Mutating a nanobody against a putative endonuclease

The surface this nanobody covers combines two helical patches, a strand and nearby loop residues, offering charged side chains, nonpolar ones and exposed backbone. It belongs to a putative endonuclease from Thermodesulfobacteriota, and the sequence shown may be just one domain of that protein.

Target sequence: MKNWQVYLLKCSDNSLYCGVTKDLDNRLSNHNNGTASKYTRSRLPVNIVAVKNDLTKKEAFKLEYQIKKLPAEKKISALKRGNPERGNPKK

Starting nanobody: EVQLVESGGGLVQPGGSLTLSCAASGFTFSANYMAWYRQAPGKKRELVAGITRSAKPYYMDSVKGRFTISRDNAKNSVYLQMNSLRAEDTAVYYCAAKILRDYDVKDYWGQGTLVTVSS

All structures and changes in binding described here are computed, not measured. Each round mutates the running best, which is initially the starting nanobody. Residues are numbered sequentially along each chain, without an antibody numbering scheme, and CDR1, CDR2 and CDR3 are the binder's three variable loops.

Q: With valine in place of Tyr33 in CDR1, does the binder become less sticky toward the target?

A: No, it is predicted to be about equally sticky, and the running best keeps tyrosine. Tyr33 hydrogen-bonds to the side chain and backbone of target Asp25 and lies against target Asp25, Leu28 and Ile48. Valine retains only the Leu28 contact. New contacts elsewhere may compensate: binder Ser54 settles against target Asp25, while binder Asp102 leans on target Lys52 and hydrogen-bonds to target Asn53.

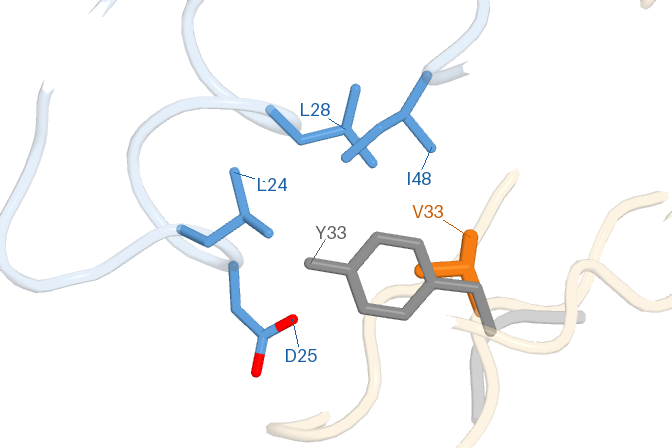
Valine (new, orange) in place of Tyr33 (old, gray), with target Asp25, Leu28 and Ile48 in blue. Only one of the repeated predictions is pictured each time, with dashes for its possible hydrogen bonds; the text goes by what most predictions agree on, which may be fewer bonds.

Q: Is asparagine in place of Ser54 in CDR2 an upgrade over the running best?

A: No, it is a predicted sideways move, so serine stays. Both residues hydrogen-bond to target Asp25 through their backbone. Asparagine trades serine's additional side-chain bond for simple contact, which suggests that this second bond is dispensable.

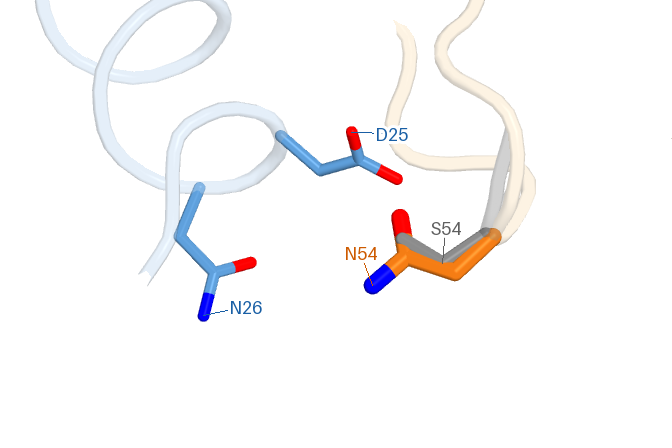
Asparagine in place of Ser54, beside target Asp25 and Asn26.

Q: Would ordering leucine in place of Tyr103 in CDR3 give me a better binder?

A: No, expect a roughly equivalent binder, so the running best is unchanged. Leucine cannot make tyrosine's hydrogen bond to target Lys52, but it still rests against target Lys52 and Lys80 and keeps the backbone-to-backbone bond with target Val51. Lysine's long hydrocarbon stem can suit either a ring or an aliphatic neighbor.

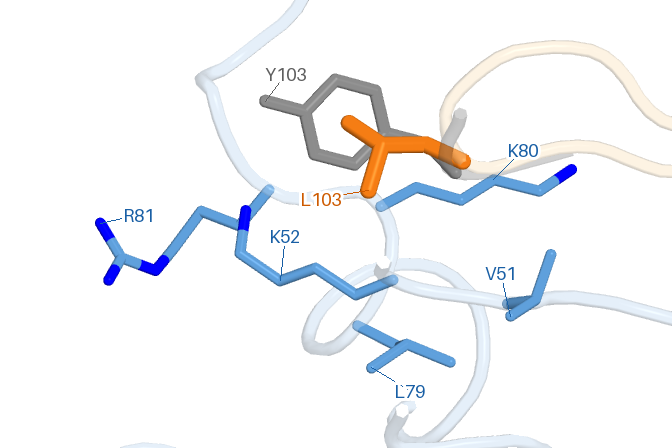
Leucine in place of Tyr103, near target Val51, Lys52 and Lys80.

Q: With threonine in place of Tyr33, would the binder lose grip on the target?

A: Yes, its predicted grip loosens, and tyrosine stays. The variant has no reliable modelled placement, so the fate of tyrosine's contacts with target Asp25, Leu28 and Ile48 is unknown. Threonine resembles the tolerated valine but swaps a methyl for a hydroxyl, so this position may need nonpolar surface facing Leu28.

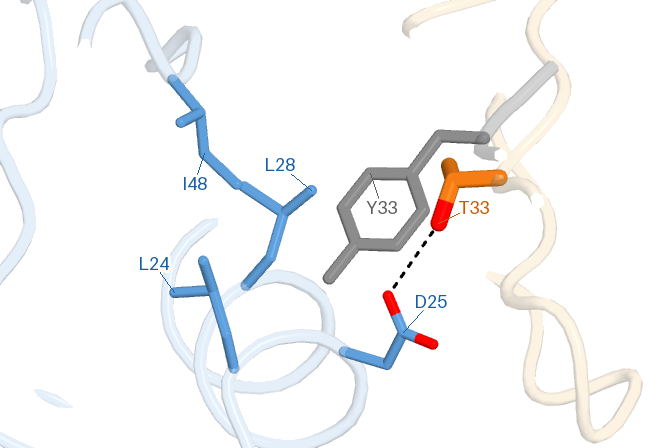
Threonine in place of Tyr33, with target Asp25, Leu28 and Ile48.

Q: Does arginine in place of Thr52 in CDR2 affect binding?

A: It seems to: predicted binding weakens sharply, and the mutation is dropped. Threonine sits against target Asp25, whereas the arginine variant cannot be positioned with confidence. A positive charge looks attractive beside aspartate, but binder Tyr33, Arg53 and Ser54 already surround that residue, possibly leaving no room for a long side chain.

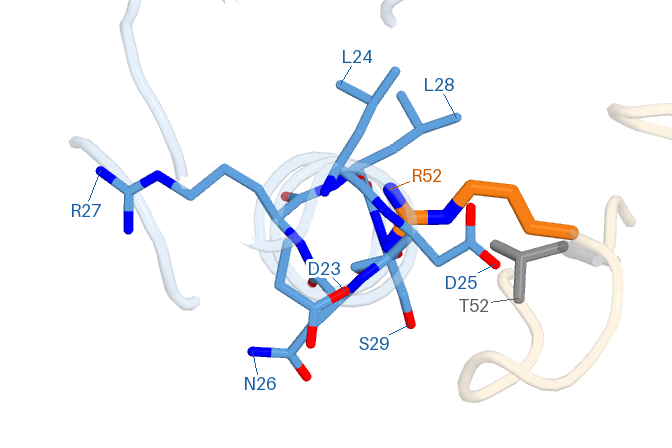
Arginine in place of Thr52, overlaid on the earlier pose near target Asp25, Asn26 and Leu28.

Q: Lysine in place of Tyr58 in CDR2 would impair recognition of the target. True?

A: True, predicted recognition is severely impaired, so tyrosine remains. Its ring lies against Leu28 and Asn32 on a target helix. No dependable arrangement emerges with lysine, whose flexible, charged side chain is plausibly a poor substitute for that broad, flat surface.

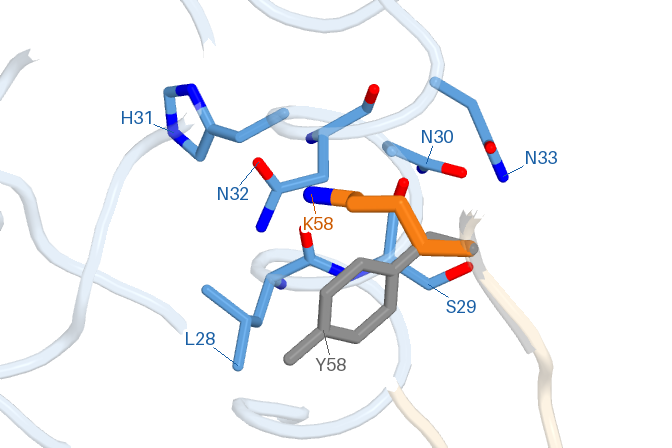
Lysine in place of Tyr58, overlaid on the earlier pose near target Leu28, Ser29 and Asn32.

Q: With histidine in place of Lys98 in CDR3, does the binder become less sticky?

A: No, it is predicted to become stickier, and His98 joins the running best. Lysine hydrogen-bonds to Asn47 on the target strand, while histidine only grazes it. Elsewhere, the binder's framework residue Met60 gains contact with target Pro45. The shorter, largely neutral side chain may let the surfaces settle together better, although its own contacts do not explain the gain.

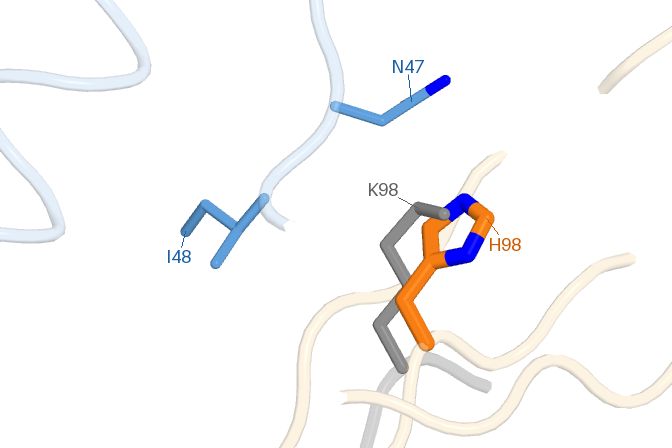
Histidine in place of Lys98, beside target Asn47 and Ile48.

Q: Is asparagine in place of Thr52, together with aspartate in place of Tyr103, an upgrade?

A: No, it is a large predicted downgrade, and neither mutation is kept. In the running best, Thr52 touches target Asp25, while Tyr103 bonds to the backbone of target Val51 and lies against target Lys52 and Lys80. The variant has no trustworthy bound structure. Crowding at binder position 52 or lost nonpolar surface at 103 could be responsible, and this round cannot separate them.

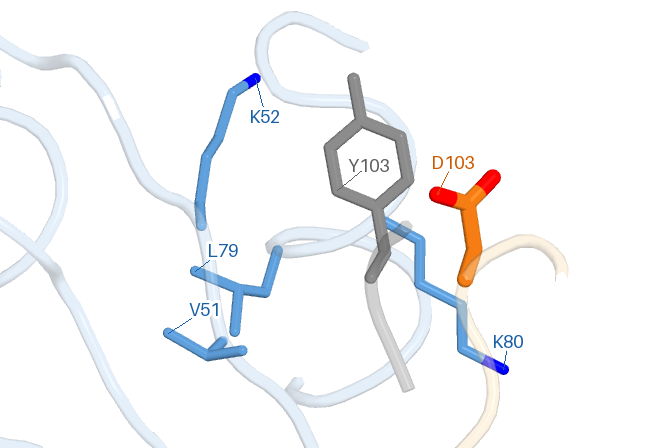
Aspartate in place of Tyr103, overlaid on the earlier pose near target Val51, Lys52 and Lys80.

Q: Would ordering phenylalanine in place of Tyr58 give me a better binder than I have now?

A: No, expect a far worse binder, so Tyr58 stays. Both rings touch target Leu28, Ser29 and Asn32, leaving the loss unexplained by the contacts. Phenylalanine lacks only the hydroxyl, which therefore seems to matter even though it shows no hydrogen bond to the target.

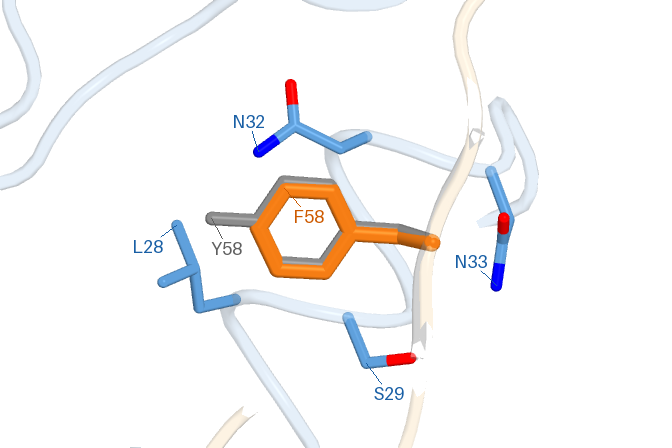
Phenylalanine in place of Tyr58, with target Leu28, Ser29 and Asn32.

Q: With lysine in place of Tyr58 and isoleucine in place of Leu100, would the binder lose grip?

A: Yes, its computed grip loosens greatly, and both mutations are discarded. Beforehand, Tyr58 covers target Leu28, Ser29 and Asn32, and Leu100 in CDR3 just brushes target Val51. Afterward, the binder's placement is uncertain. Lys58 is damaging alone and could account for the result, so little can be said about isoleucine.

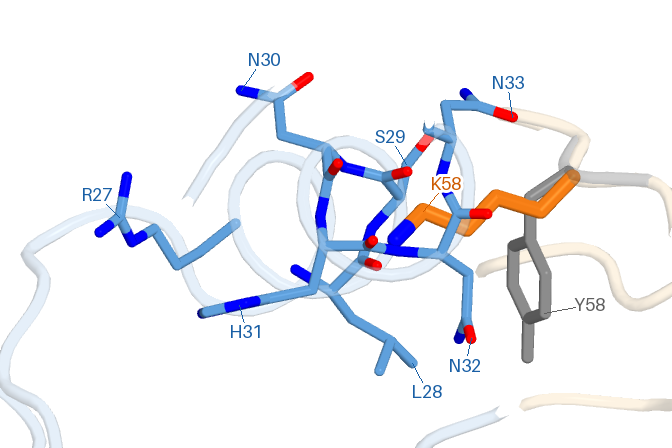
Lysine in place of Tyr58, superimposed on the earlier pose beside target Leu28, Ser29 and Asn32.

Q: Does leucine in place of Val105 in CDR3 affect binding?

A: It seems to: modelled binding becomes much weaker, and valine is retained. Either side chain touches Ile48 and Val49 on the target strand, so the contacts offer no explanation. Valine branches close to the backbone and favors an extended conformation, which may fit alongside a strand better than the longer leucine does.

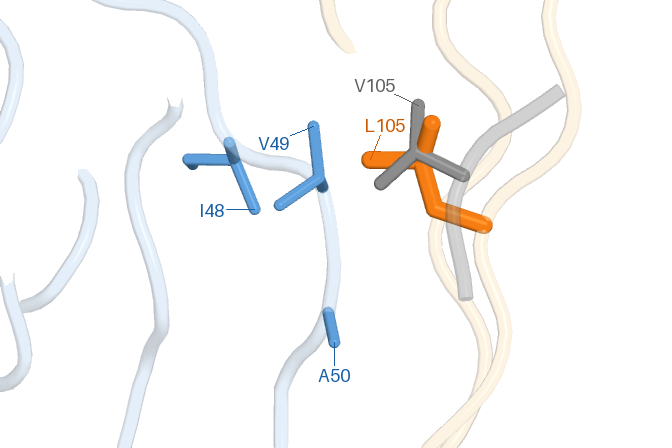
Leucine in place of Val105, beside target Ile48, Val49 and Ala50.

Q: Arginine in place of Tyr33, combined with lysine in place of Tyr58, would impair recognition. True?

A: True, predicted recognition suffers heavily, and the running best keeps both tyrosines. They share target Leu28 as a partner, and Tyr33 also hydrogen-bonds to target Asp25. The variant yields no convincing complex. Two charges near a leucine are probably unwelcome, but the known effect of Lys58 prevents any separate judgment of Arg33.

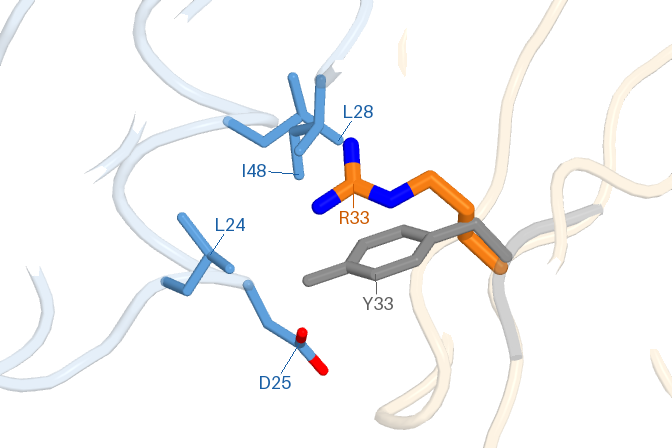
Arginine in place of Tyr33, overlaid on the earlier pose near target Asp25, Leu28 and Ile48.

Q: With leucine in place of Lys56 in CDR2 and glutamine in place of Arg101 in CDR3, does the binder become less sticky?

A: No, it is predicted to be stickier, and both mutations carry forward alongside His98. Leucine stays against target Asn26 but gives up lysine's hydrogen bond to it. Binder position 101 has no consistent target contact before or after, and binder Asp104 loses its close packing with target Lys80. Shedding two positive charges may help against this lysine-rich target, but neither mutation can be credited alone.

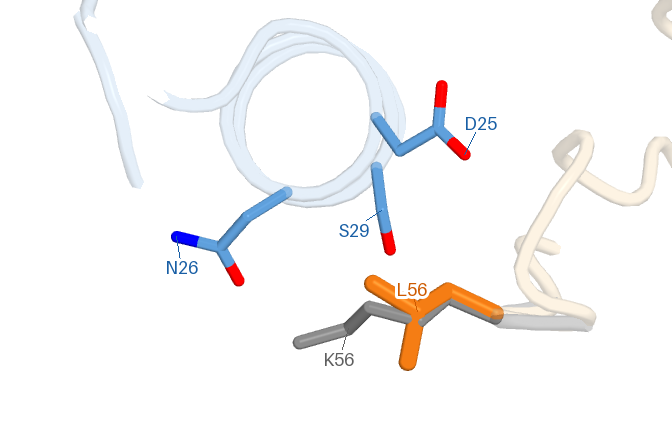
Leucine in place of Lys56, with target Asp25, Asn26 and Ser29.

Q: Is valine in place of Leu56 an upgrade over the running best?

A: No, it is a steep predicted downgrade, so leucine stays. Leucine reaches target Asn26, whereas valine loses that contact and only skims target Ser29. Lysine also reaches Asn26, suggesting that this position needs length and that being nonpolar is not enough.

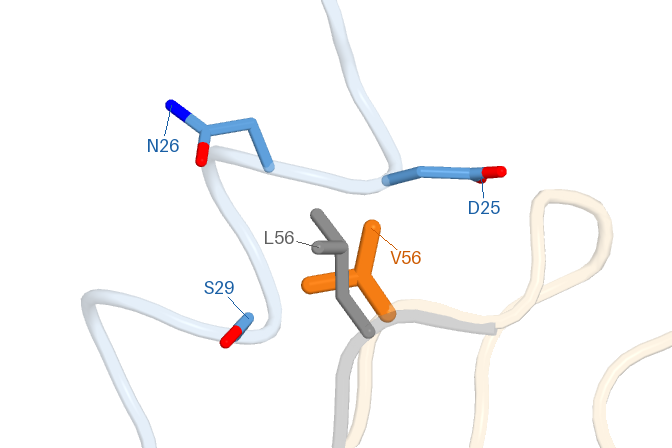
Valine in place of Leu56, near target Asp25, Asn26 and Ser29.

Q: Would ordering leucine in place of Asp104 in CDR3 give me a better binder?

A: Yes, a better binder is predicted, and Leu104 enters the running best. Aspartate forms a salt bridge with target Lys80, which leucine exchanges for glancing contacts with target Val49, Ala50 and Ile76. Those residues are all nonpolar, so one reading is that stripping water from a charge here costs more than the salt bridge repays.

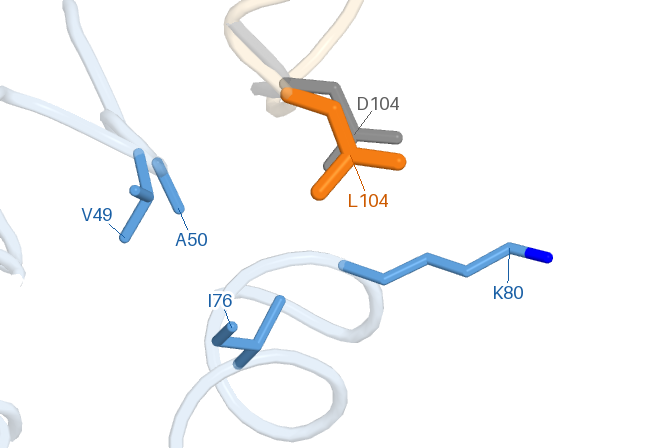
Leucine in place of Asp104, with target Val49, Ala50, Ile76 and Lys80.

Q: If the binder were made with histidine in place of Tyr58, would it lose grip?

A: Yes, its grip is expected to loosen, and Tyr58 remains. The smaller, more polar ring keeps contact with target Asn32 but loses target Leu28. Binder Tyr37 also loses its hydrogen bond to target Asn47, and binder Leu56 and Met60 come away from target Asn26 and Pro45, respectively. Such scattered losses suggest that tyrosine helps seat the whole binder.

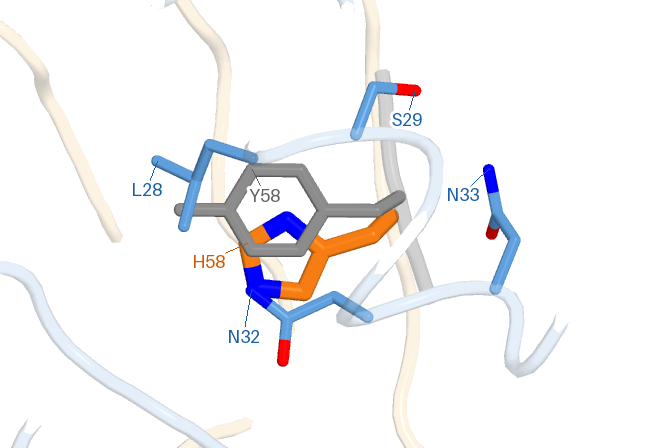
Histidine in place of Tyr58, beside target Leu28, Ser29 and Asn32.

Q: In the current running best, does leucine in place of Tyr103 affect binding?

A: It doesn't appear to: predicted binding is about the same, and tyrosine stays. The ring now lies against target Ile76, Leu79 and Lys80, while leucine touches target Lys52 and Lys80. Both preserve the backbone bond to target Val51, which may matter more than the exact side-chain partners.

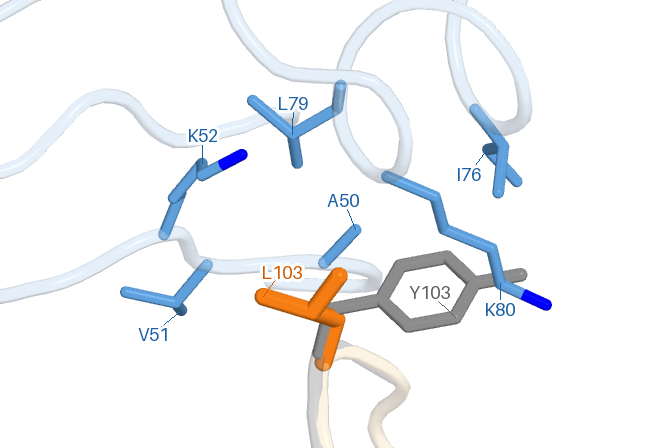
Leucine in place of Tyr103, with target Val51, Lys52, Ile76, Leu79 and Lys80.

Q: Valine in place of Arg53 in CDR2 would impair recognition. True?

A: True, modelled recognition is impaired, so arginine is kept. Arg53 lies against target Asp25 and holds it with both a salt bridge and a backbone hydrogen bond. Valine preserves only the backbone bond, and binder Tyr103 also loses touch with target Leu79. This charge pair appears to be worth keeping.

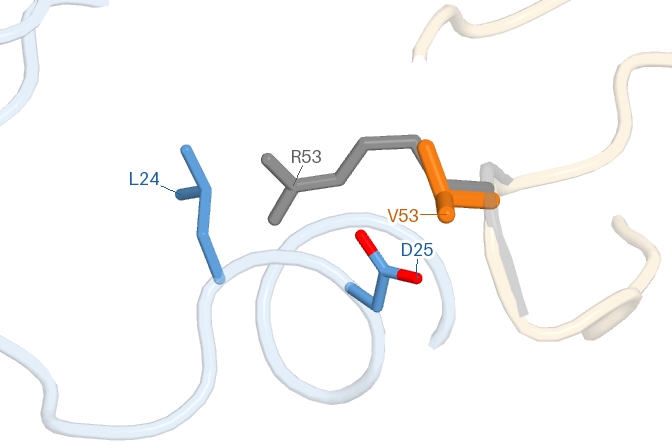
Valine in place of Arg53, beside target Leu24 and Asp25.

Q: With tyrosine in place of Arg53 and leucine in place of Tyr103, does the binder become less sticky?

A: Yes, it is predicted to be far less sticky, and neither mutation is adopted. Its position is too uncertain to show what becomes of the contacts with target Asp25, Val51, Ile76, Leu79 and Lys80. Since Leu103 alone is tolerated, suspicion falls on the bulky, uncharged Tyr53, though a combined effect is possible.

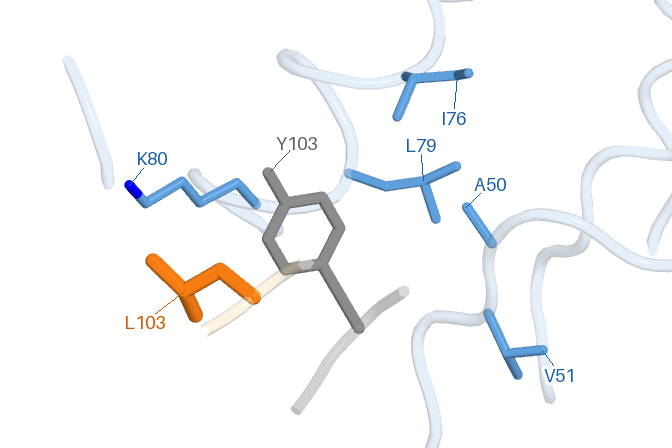
Leucine in place of Tyr103, overlaid on the earlier pose near target Val51, Ile76, Leu79 and Lys80.

The best design overall has histidine in place of Lys98, leucine in place of Lys56, glutamine in place of Arg101 and leucine in place of Asp104. It is predicted to bind far better than the starting nanobody, and its interface is modelled with confidence.

Final nanobody: EVQLVESGGGLVQPGGSLTLSCAASGFTFSANYMAWYRQAPGKKRELVAGITRSALPYYMDSVKGRFTISRDNAKNSVYLQMNSLRAEDTAVYYCAAHILQDYLVKDYWGQGTLVTVSS

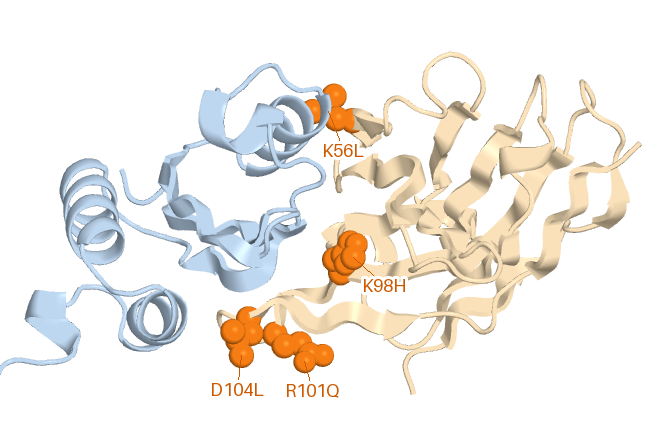
The final complex, with the target pale blue, the binder pale orange and side chains that differ from the start as orange spheres.

On the helix bearing target Asp25, the predictions favor a binder with positively charged Arg53, compact Thr52, a side chain with leucine's reach at position 56, and specifically tyrosine at 58, against target Leu28 and Asn32. Binder position 33 accepts tyrosine or valine, and 54 accepts serine or asparagine. Along the target strand and the neighboring helix, they favor binder His98, nonpolar Leu104, compact Val105, and tyrosine or leucine at 103. In the final model, binder positions 103 and 105 pair backbone to backbone with target Val51 and Val49. The binder's framework adds Tyr37 at target Asn47, and Leu47 and Met60 at target Pro45.

The predictions argue against lysine, phenylalanine or histidine at binder position 58, threonine at 33, arginine at 52, valine at 53 or 56, and leucine at 105. They also favor selective use of charge: keep the salt bridge to target Asp25, choose leucine over the aspartate that pairs with target Lys80, and take the uncharged Leu56 and Gln101 together.